# Fitting an antibody Fv to a Flavobacteriaceae Hpt domain

The target was an Hpt domain-containing protein from Flavobacteriaceae.

Target sequence: MDEVPNLDYICKLSAGNVTIKNKLINILKEEFPQDVINYHRKINNNELIEASQNVHKIKHKIMILGLVEDYNLSIKHELSLKENNIFFKEDFEIILKKISDYIIKIQE

Starting Fv, numbered sequentially along each chain: VH: QVQLQQWGAGLLKPSETLSLTCGVYGESLSGYYWSWVRQPPGKRLEWIGEIRRKGGSLYHPSLKSRVTISLDMSKNQFSLNLTSVTAADTAVYFCARVNYRRSLSLQPWGQGTLVTVSS VL: DIQMTQSPSFVSASVGDRVTITCRASQGIENNVAWYQQKPGKAPKLVIYAIKPLQSGVPSRFSGSGSGTEFTLTISSLQPEDFATYYCQHDIYYTSFGQGTKLEIK

Predicted structure:
């Protein structure tokens, strides 16, 4: 079964504190869209080493959303970009789309 | 439900090119990664590489200069070419599907093809 | 590159025995460990993926555990059909298999 993004880890990190939970969610909503824009800009400019740095940032947000298999693929993509290889690009972009769609739907 | 069936020449002379094909039945190539693995007689499994549509291929560094994995989307097949073979390339060769959502584990596998490189 | 080292290389055991096979990684890894069973003349068969989950059709006597650099496959009560060679696998960037553990009848 495909993994679905969820807030279980964020809830765990916030330890029942609603203010902390909402702050973490707001940081995600603000940062992730910009992270995706920066990643695509680097990919489109063929700046693969810099794109790997964007993937490094993004994978931590993937982990926070409980996407274990997607996090593992993101590690592979980061490493492949450092080797000037885009082997995992298509699947990584599917992950980005999945998270982008989820974030739009999050209610506070 | 998904089946992999492989074919190709099993006896080669040194310096020839190994060429194997794997047919995929019951699903499209485009949804998965596809891999070749070999096993020399009495030895461990050795990963050769894998391929994905649009993503290209990824090869083990020790074989990268000699290996090509290709997709044929019209026939729903993928292939292995290994150039300049020697006796060290004698092995059973397997194709396999890579399950991205199961820690990139390999299931199902083809039936295996023994390739012997003569002296 | 991440190297996988299995121990022991051979196990001689009887039906009903409990057997544990260990796989060690040269550096820490996440959930990308799988275990395969291979019988002579056959393709490998996936037993466990992502350290613990059993592949469909695998008996519950098989279990996996581990974290960091050490991972185990345990068979709680050996059956005649379990005598085979077992391989661990990691798949972070380049896939790598352990050297195998041959499980033989005592």
């Amino acid at each position: 079964m495909d993994e679905v993004p969820n807030l279980d880890y964020i809830c765990k990190l916030s330890a029942g504190n609603v203010t902390i939970k909402n702050k973490l969610i707001n940081i995600l909503k603000e940062e992730f869209p910009q992270d995706v824009i920066n990643y695509h800009r680097k990919i489109n400019n063929n700046e693969l080493i810099e794109a790997s740095q964007n993937v490094h940032k993004i994978k931590h947000k993937i982990m926070i959303l409980g996407l274990v298999e997607d996090y593992n693929l993101s590690i592979k993509h980061e490493l492949s970009l450092k080797e000037n290889n885009i082997f995992f690009k298509e699947d990584f972009e599917i992950i980005l789309k999945k998270i982008s769609d989820y974030i739009i739907k999050i209610q506070e | 439900q998904v089946q992999l069936q492989q074919w190709g020449a099993g006896l080669l002379k040194p310096s020839e090119t190994l060429s194997l094909t794997c047919g995929v039945y019951g699903e499209s190539l485009s949804g998965y990664y596809w891999s070749w693995v070999r096993q020399p007689p009495g030895k461990r499994l050795e990963w050769i590489g894998e391929i994905r549509r649009k993503g290209g291929s990824l090869y083990h560094p020790s074989l990268k200069s000699r290996v090509t994995i290709s997709l044929d989307m019209s026939k729903n097949q993928f292939s292995l070419n290994l150039t300049s073979v020697t006796a060290a390339d004698t092995a059973v060769y397997f194709c396999a599907r890579v399950n991205y959502r199961r820690s990139l584990s390999l299931q199902p596998w083809g039936q295996g093809t023994l390739v012997t490189v003569s002296s | 590159d991440i190297q996988m080292t299995q121990s022991p290389s051979f196990v001689s055991a009887s039906v009903g025995d409990r057997v544990t096979i260990t796989c060690r990684a040269s550096q820490g890894i996440e959930n990308n460990v799988a275990w395969y069973q291979q019988k002579p003349g056959k393709a490998p068969k996936l037993v466990i993926y992502a350290i613990k989950p059993l592949q469909s059709g695998v008996p519950s006597r098989f279990s996996g555990s581990g974290s960091g650099t050490e991972f185990t496959l345990t068979i709680s009560s050996l059956q005649p059909e379990d005598f085979a060679t077992y391989y661990c696998q990691h798949d972070i960037y380049y896939t790598s298999f352990g050297q195998g553990t041959k499980l033989e009848i005592k």

All structures were computed, and every statement about binding is a prediction from those models, not a measurement.

## Round 1

Heavy Leu58→Ile/light Asn31→Gly/light Tyr93→Asn weakened the modelled interaction relative to the starting design, which remained the incumbent. Neither antibody docked convincingly, so contacts could not explain the loss across CDR-H2, CDR-L1 and CDR-L3.

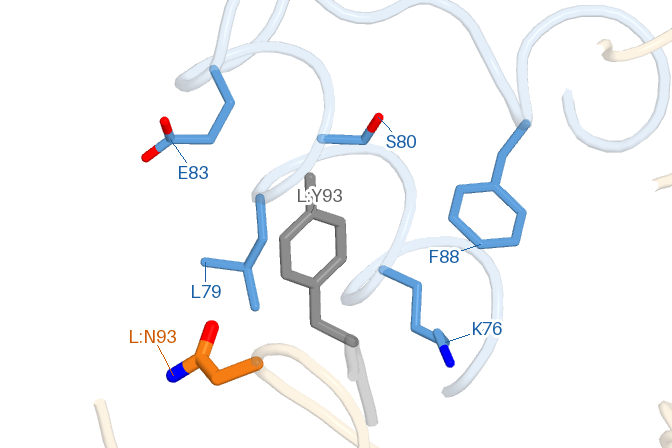
Light Tyr93→Asn near target Leu79, Glu83 and Phe88, with the old side chain gray, the new one orange and target residues blue. The close-ups each come from a single predicted structure, whose polar contacts are dashed; only those that persist from model to model count as bonds in the text.

## Round 2

Heavy Arg102→Ser, in CDR-H3, left predicted binding about the same and was not kept. The incumbent's placement was uncertain, while the mutant's serine only grazed target Glu69.

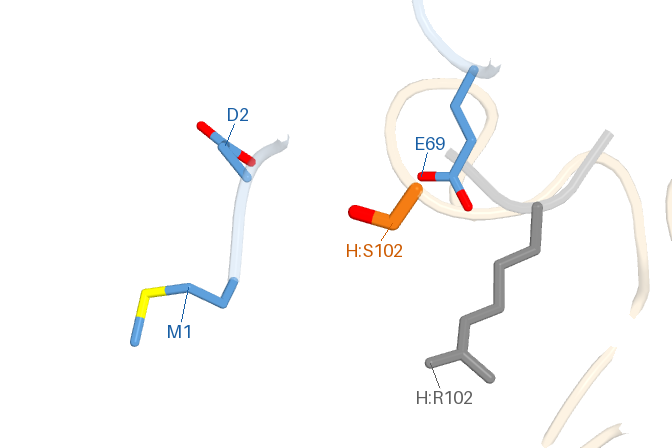
Heavy Arg102→Ser near target Met1, Asp2 and Glu69, with the old binder superposed on the new pose.

## Round 3

With heavy Gly55→Asp, the antibody was predicted to bind more weakly. The mutation added charge and restricted the CDR-H2 backbone, but without a reliable complex the cause remained unknown.

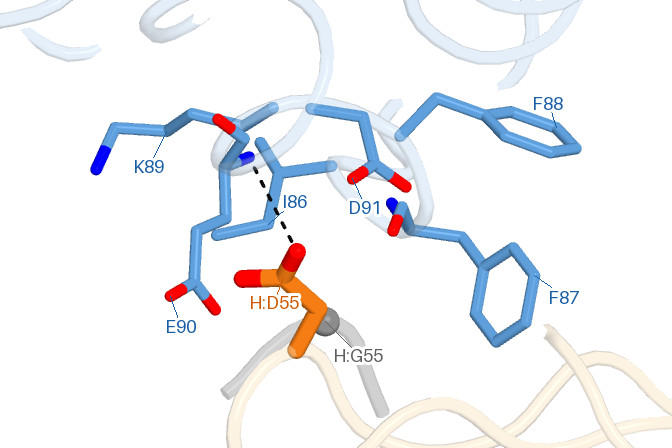
Heavy Gly55→Asp near target Phe87, Glu90 and Asp91.

## Round 4

Heavy Tyr33→Arg/Arg52→Pro/Arg101→Met also made the modelled interaction weaker. Every heavy-chain CDR changed at once and docking stayed uncertain, so no single mutation could be blamed.

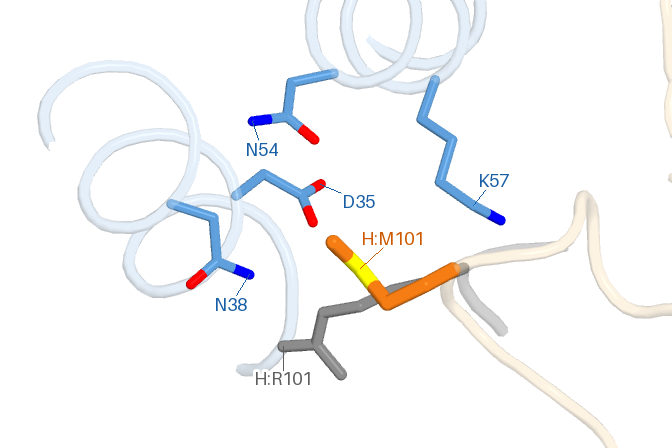
Heavy Arg101→Met near target Asp35, Asn38, Asn54 and Lys57, with the old binder superposed on the new pose.

## Round 5

Heavy Arg52→Asn made the modelled interaction far stronger, and this design became the incumbent. Where the arginine version had lacked a dependable placement, the CDR-H2 asparagine lay against Phe87, in a target loop, and hydrogen-bonded to its backbone. A short, neutral amide probably suited this close approach better than a long, charged side chain.

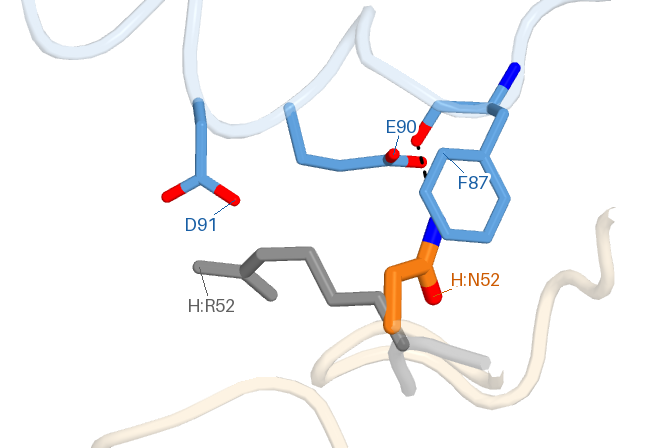
Heavy Arg52→Asn near target Phe87, Glu90 and Asp91.

## Round 6

Heavy Ser57→Lys made no appreciable difference to predicted binding and was set aside. Both residues merely brushed target Asn85 and Phe87, and the added charge found no partner.

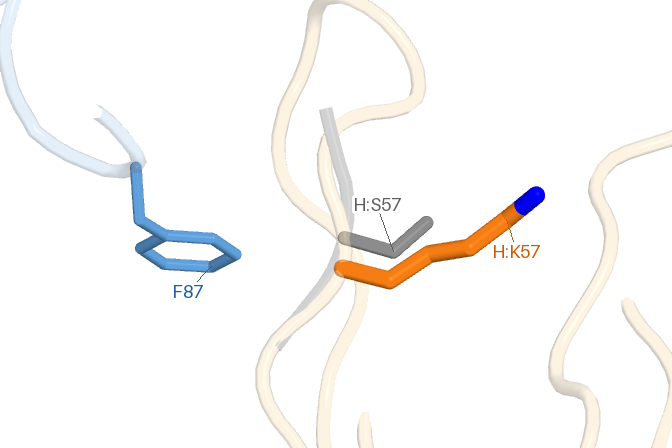
Heavy Ser57→Lys beside target Phe87.

## Round 7

After heavy Gly56→Gln, the modelled interaction was essentially unchanged. Glycine had skimmed target Phe87, whereas glutamine rested on Ile86. Heavy Leu58 also met target Phe88, and heavy Ser103 and light Asn32 reached target Asn72. These extra contacts brought no net benefit, and the incumbent stayed.

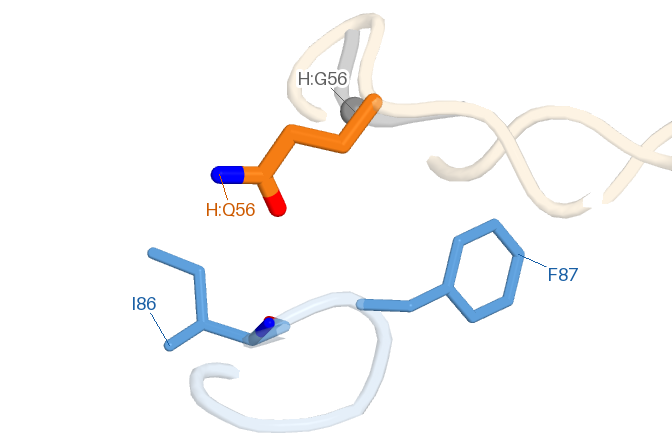
Heavy Gly56→Gln beside target Ile86 and Phe87.

## Round 8

Heavy Ile51→Val left predicted affinity level and was not adopted. Either hydrophobic side chain made only glancing contact with target Phe87, suggesting a peripheral role. A new hydrogen bond from light Glu30 to target Tyr71 did not shift the outcome.

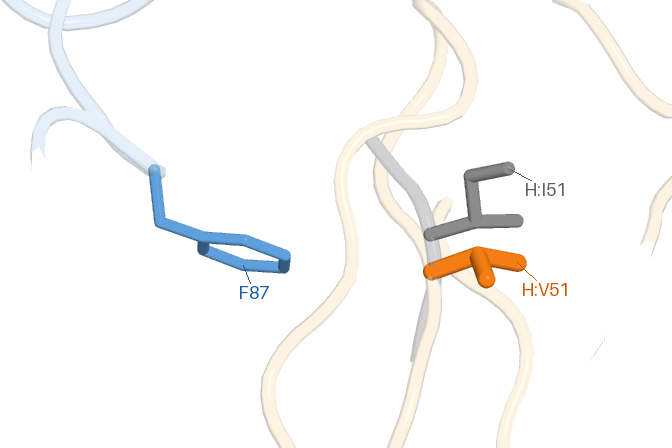
Heavy Ile51→Val near target Phe87.

## Round 9

The heavy Arg53→Pro mutant was predicted to bind more weakly. Arginine had formed a salt bridge with Asp91 on a target helix, while proline made no lasting contact. Heavy Tyr100 and Leu104 lost their packing, and light Asn32 its hydrogen bond to target Lys76, although contacts formed elsewhere. Both the missing charge and proline's constraint on CDR-H2 may have mattered.

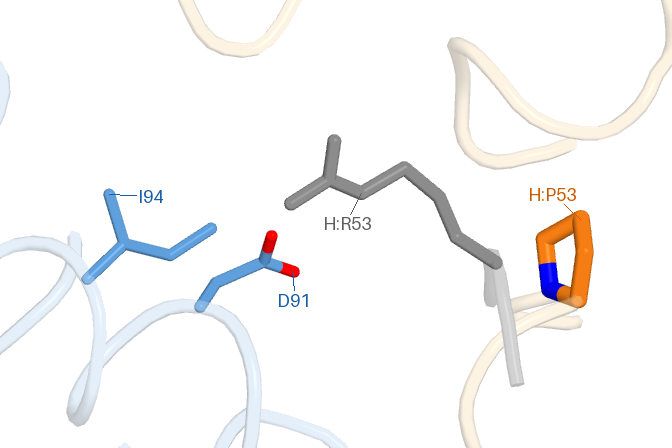
Heavy Arg53→Pro near target Asp91 and Ile94.

## Round 10

Light Tyr94→Val neither strengthened nor weakened the modelled interaction appreciably, and was dropped. Neither residue engaged the target consistently from this CDR-L3 position, so the ring appeared dispensable.

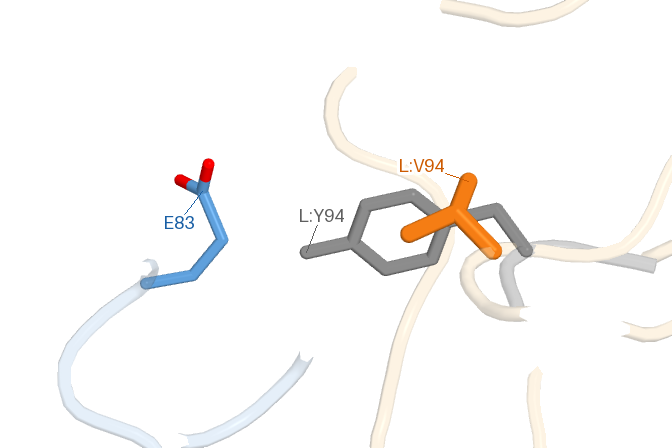
Light Tyr94→Val near target Glu83.

## Round 11

Predicted binding weakened with heavy Tyr33→Phe/Arg101→Lys. Phenylalanine preserved the CDR-H1 packing against target Phe87, Phe88 and Asp91 but lacked the hydroxyl that had hydrogen-bonded to Asp91. Arg101 had formed salt bridges with target Asp2 and Asp70, despite lying near the like-charged Lys98; lysine only grazed the target. Either loss could have outweighed a new backbone hydrogen bond from heavy Ser103 to target Glu69.

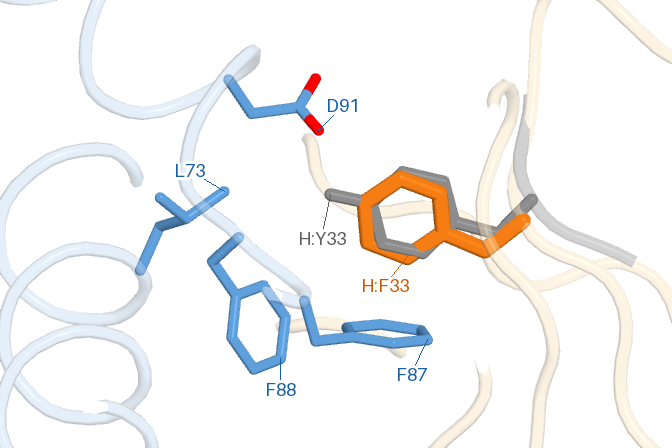
Heavy Tyr33→Phe among target Leu73, Phe87, Phe88 and Asp91.

## Round 12

Heavy Tyr100→His/Arg102→Asp gave a weaker modelled interaction. Tyrosine had leaned on target Asp91, which histidine scarcely reached. At position 102, a faint contact with target Glu69 became a close approach of negative charges. Lost packing and repulsion were both plausible causes.

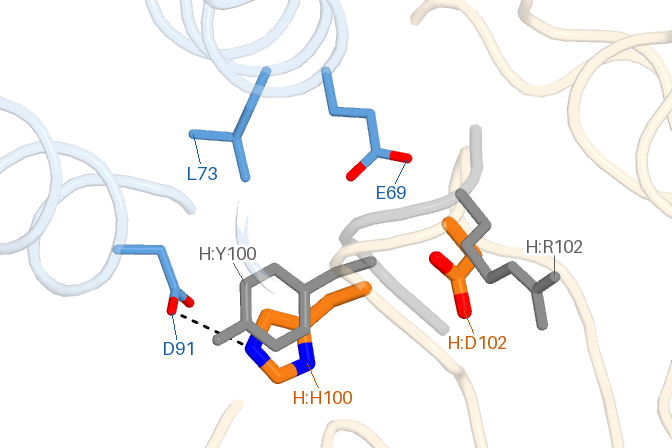
Heavy Tyr100→His/Arg102→Asp near target Glu69, Leu73 and Asp91.

## Round 13

Heavy Tyr100→Arg/light Tyr94→Lys was predicted to bind more tightly and replaced the incumbent. Arginine retained the packing against target Asp91 and added a salt bridge, while lysine paired the previously idle light position 94 with target Glu83. Heavy Arg53 also bridged to target Glu90, heavy Leu58 met Phe88, and light Tyr93 hydrogen-bonded to Glu83. Matching positive charges to these acidic helical residues probably helped, though the mutations' shares could not be separated.

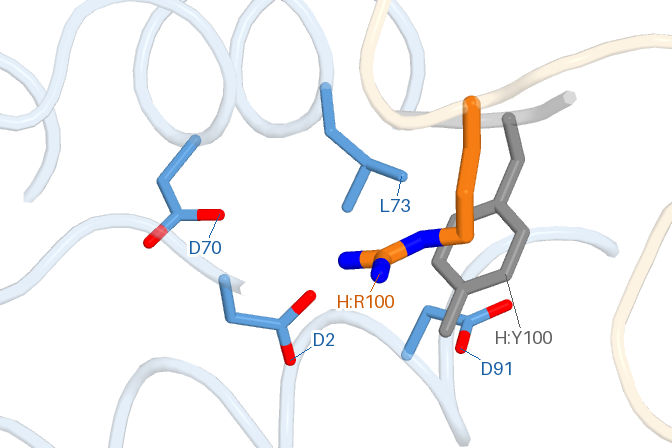
Heavy Tyr100→Arg near target Asp2, Asp70, Leu73 and Asp91.

## Round 14

The modelled interaction grew stronger with light Ile92→Leu, which was carried forward. This CDR-L3 residue shifted its contact from target Ile75 to Leu79, a helical turn away. Leucine's branching, farther from the backbone, may have fitted that hydrophobic surface better, even though light Asn31 lost its hydrogen bond to target Asn72.

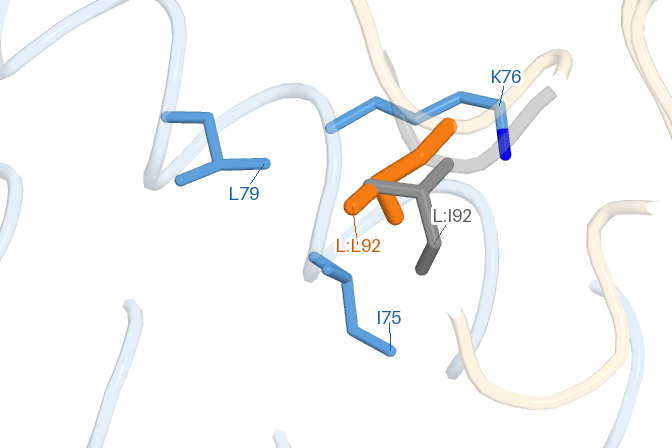
Light Ile92→Leu beside target Ile75, Lys76 and Leu79.

## Round 15

Heavy Arg100→His/heavy Arg102→Thr/light Asn31→Thr left predicted binding about where it was, so the incumbent stood. Histidine gave up the packing and salt bridge at target Asp91, and heavy Ser57 lost a backbone hydrogen bond to target Asn85. Unlike the loosely engaged arginine, Thr102 settled against target Glu69 and made a backbone hydrogen bond to Asn72, perhaps compensating. Light position 31 stayed marginal.

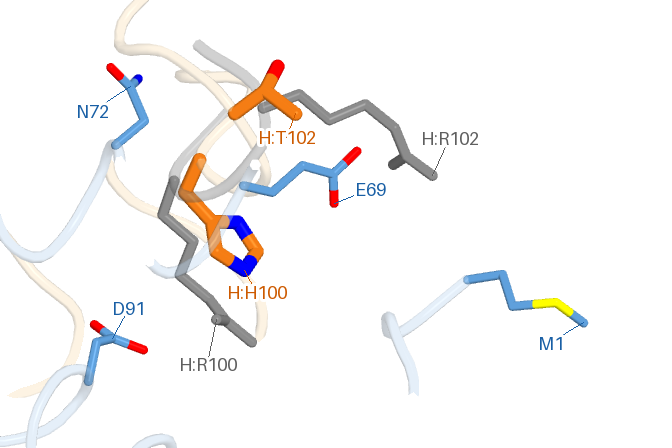
Heavy Arg100→His/Arg102→Thr near target Glu69, Asn72 and Asp91.

## Round 16

Light Asn31→Val/Leu92→Phe/Tyr93→Arg made the modelled interaction far weaker. Valine lost a faint contact with target Asn72, and phenylalanine still touched Leu79. Tyr93 had spread across target Leu79, Ser80, Glu83 and Phe88, whereas arginine engaged only Glu83, through packing and a salt bridge. Light Asp91 gained a salt bridge to target Lys76, but light Asn32 lost its bond there and heavy Arg101 its bridge to target Asp70. Losing the broad aromatic contact was a plausible cause, though it was not tested alone.

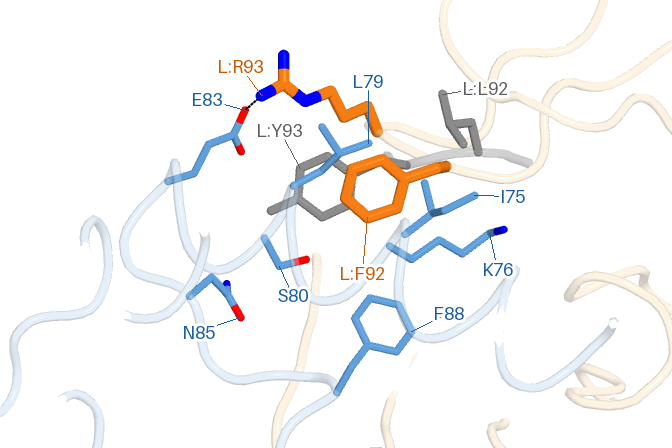
Light Leu92→Phe/Tyr93→Arg near target Leu79, Ser80, Glu83 and Phe88.

## Round 17

With heavy Gly56→His/Ser57→Thr/Arg100→Lys, the antibody was predicted to bind more tightly, and it became the incumbent. Histidine lay against target Ile86 and Phe87, where glycine had offered almost nothing. Threonine kept the backbone hydrogen bond to target Asn85, and lysine kept the packing and salt bridge at Asp91. Light Asn31 regained its bond to target Asn72, while heavy Arg53 lost its bridge to Asp91 and light Leu92 its packing against Leu79. The histidine ring may have helped by covering more of the loop than glutamine had, but its effect was not isolated.

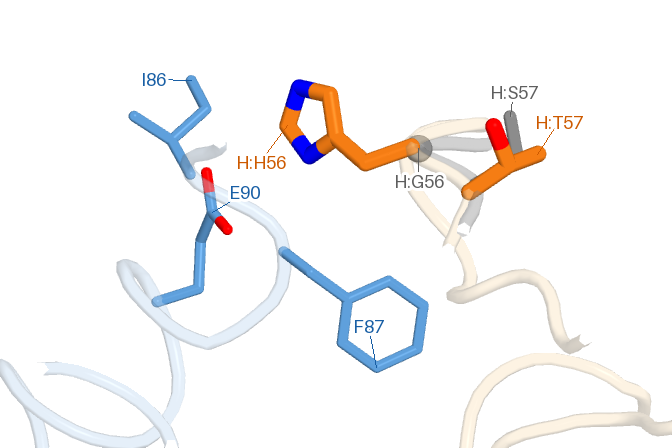
Heavy Gly56→His/Ser57→Thr near target Ile86, Phe87 and Glu90.

## The resulting design

The round 17 antibody was the best overall, confidently docked and predicted to bind far more tightly than the start. It carried heavy Arg52→Asn/Gly56→His/Ser57→Thr/Tyr100→Lys and light Ile92→Leu/Tyr94→Lys.

Final sequence: VH: QVQLQQWGAGLLKPSETLSLTCGVYGESLSGYYWSWVRQPPGKRLEWIGEINRKGHTLYHPSLKSRVTISLDMSKNQFSLNLTSVTAADTAVYFCARVNKRRSLSLQPWGQGTLVTVSS VL: DIQMTQSPSFVSASVGDRVTITCRASQGIENNVAWYQQKPGKAPKLVIYAIKPLQSGVPSRFSGSGSGTEFTLTISSLQPEDFATYYCQHDLYKTSFGQGTKLEIK

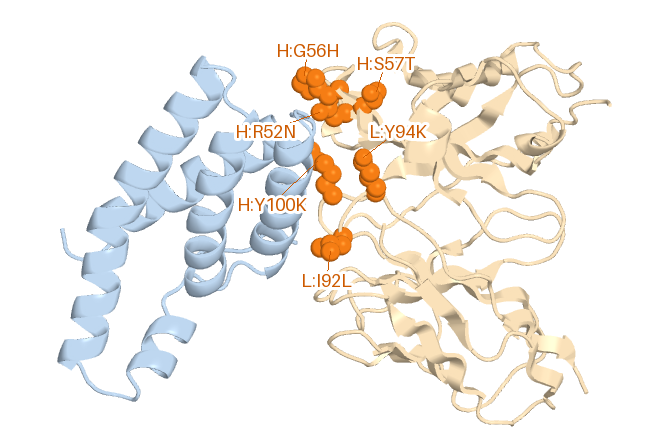
The final complex, with the target pale blue, the binder pale orange and side chains that differ from the start as orange spheres.

## What the predictions favored

The models favored close coverage of target Ile86, Phe87 and Phe88. Heavy Asn52, a small amide bonding to the Phe87 backbone, gave the clearest individual gain. Around it lay the rings of heavy Tyr33 and His56 and the hydrophobic heavy Leu58 and Leu104.

The target's acidic residues suited positive partners: heavy Lys100 or Arg100 for Asp91, heavy Arg101 for Asp2, and light Lys94 for Glu83. Tyrosines at heavy 33 and light 93 combined packing with hydrogen bonds to Asp91 and Glu83, respectively. Along the target's Asn72–Leu79 helix, light Asn31 and Asn32 supplied hydrogen bonds, and leucine was preferred to isoleucine at light 92.

The predictions argued against proline at heavy 53. More tentatively, since these changes came in combinations, they disfavored an acid at heavy 102 near target Glu69, removing the heavy Tyr33 hydroxyl, replacing heavy Arg101 with lysine, and trading the broad contact of light Tyr93 for a salt bridge.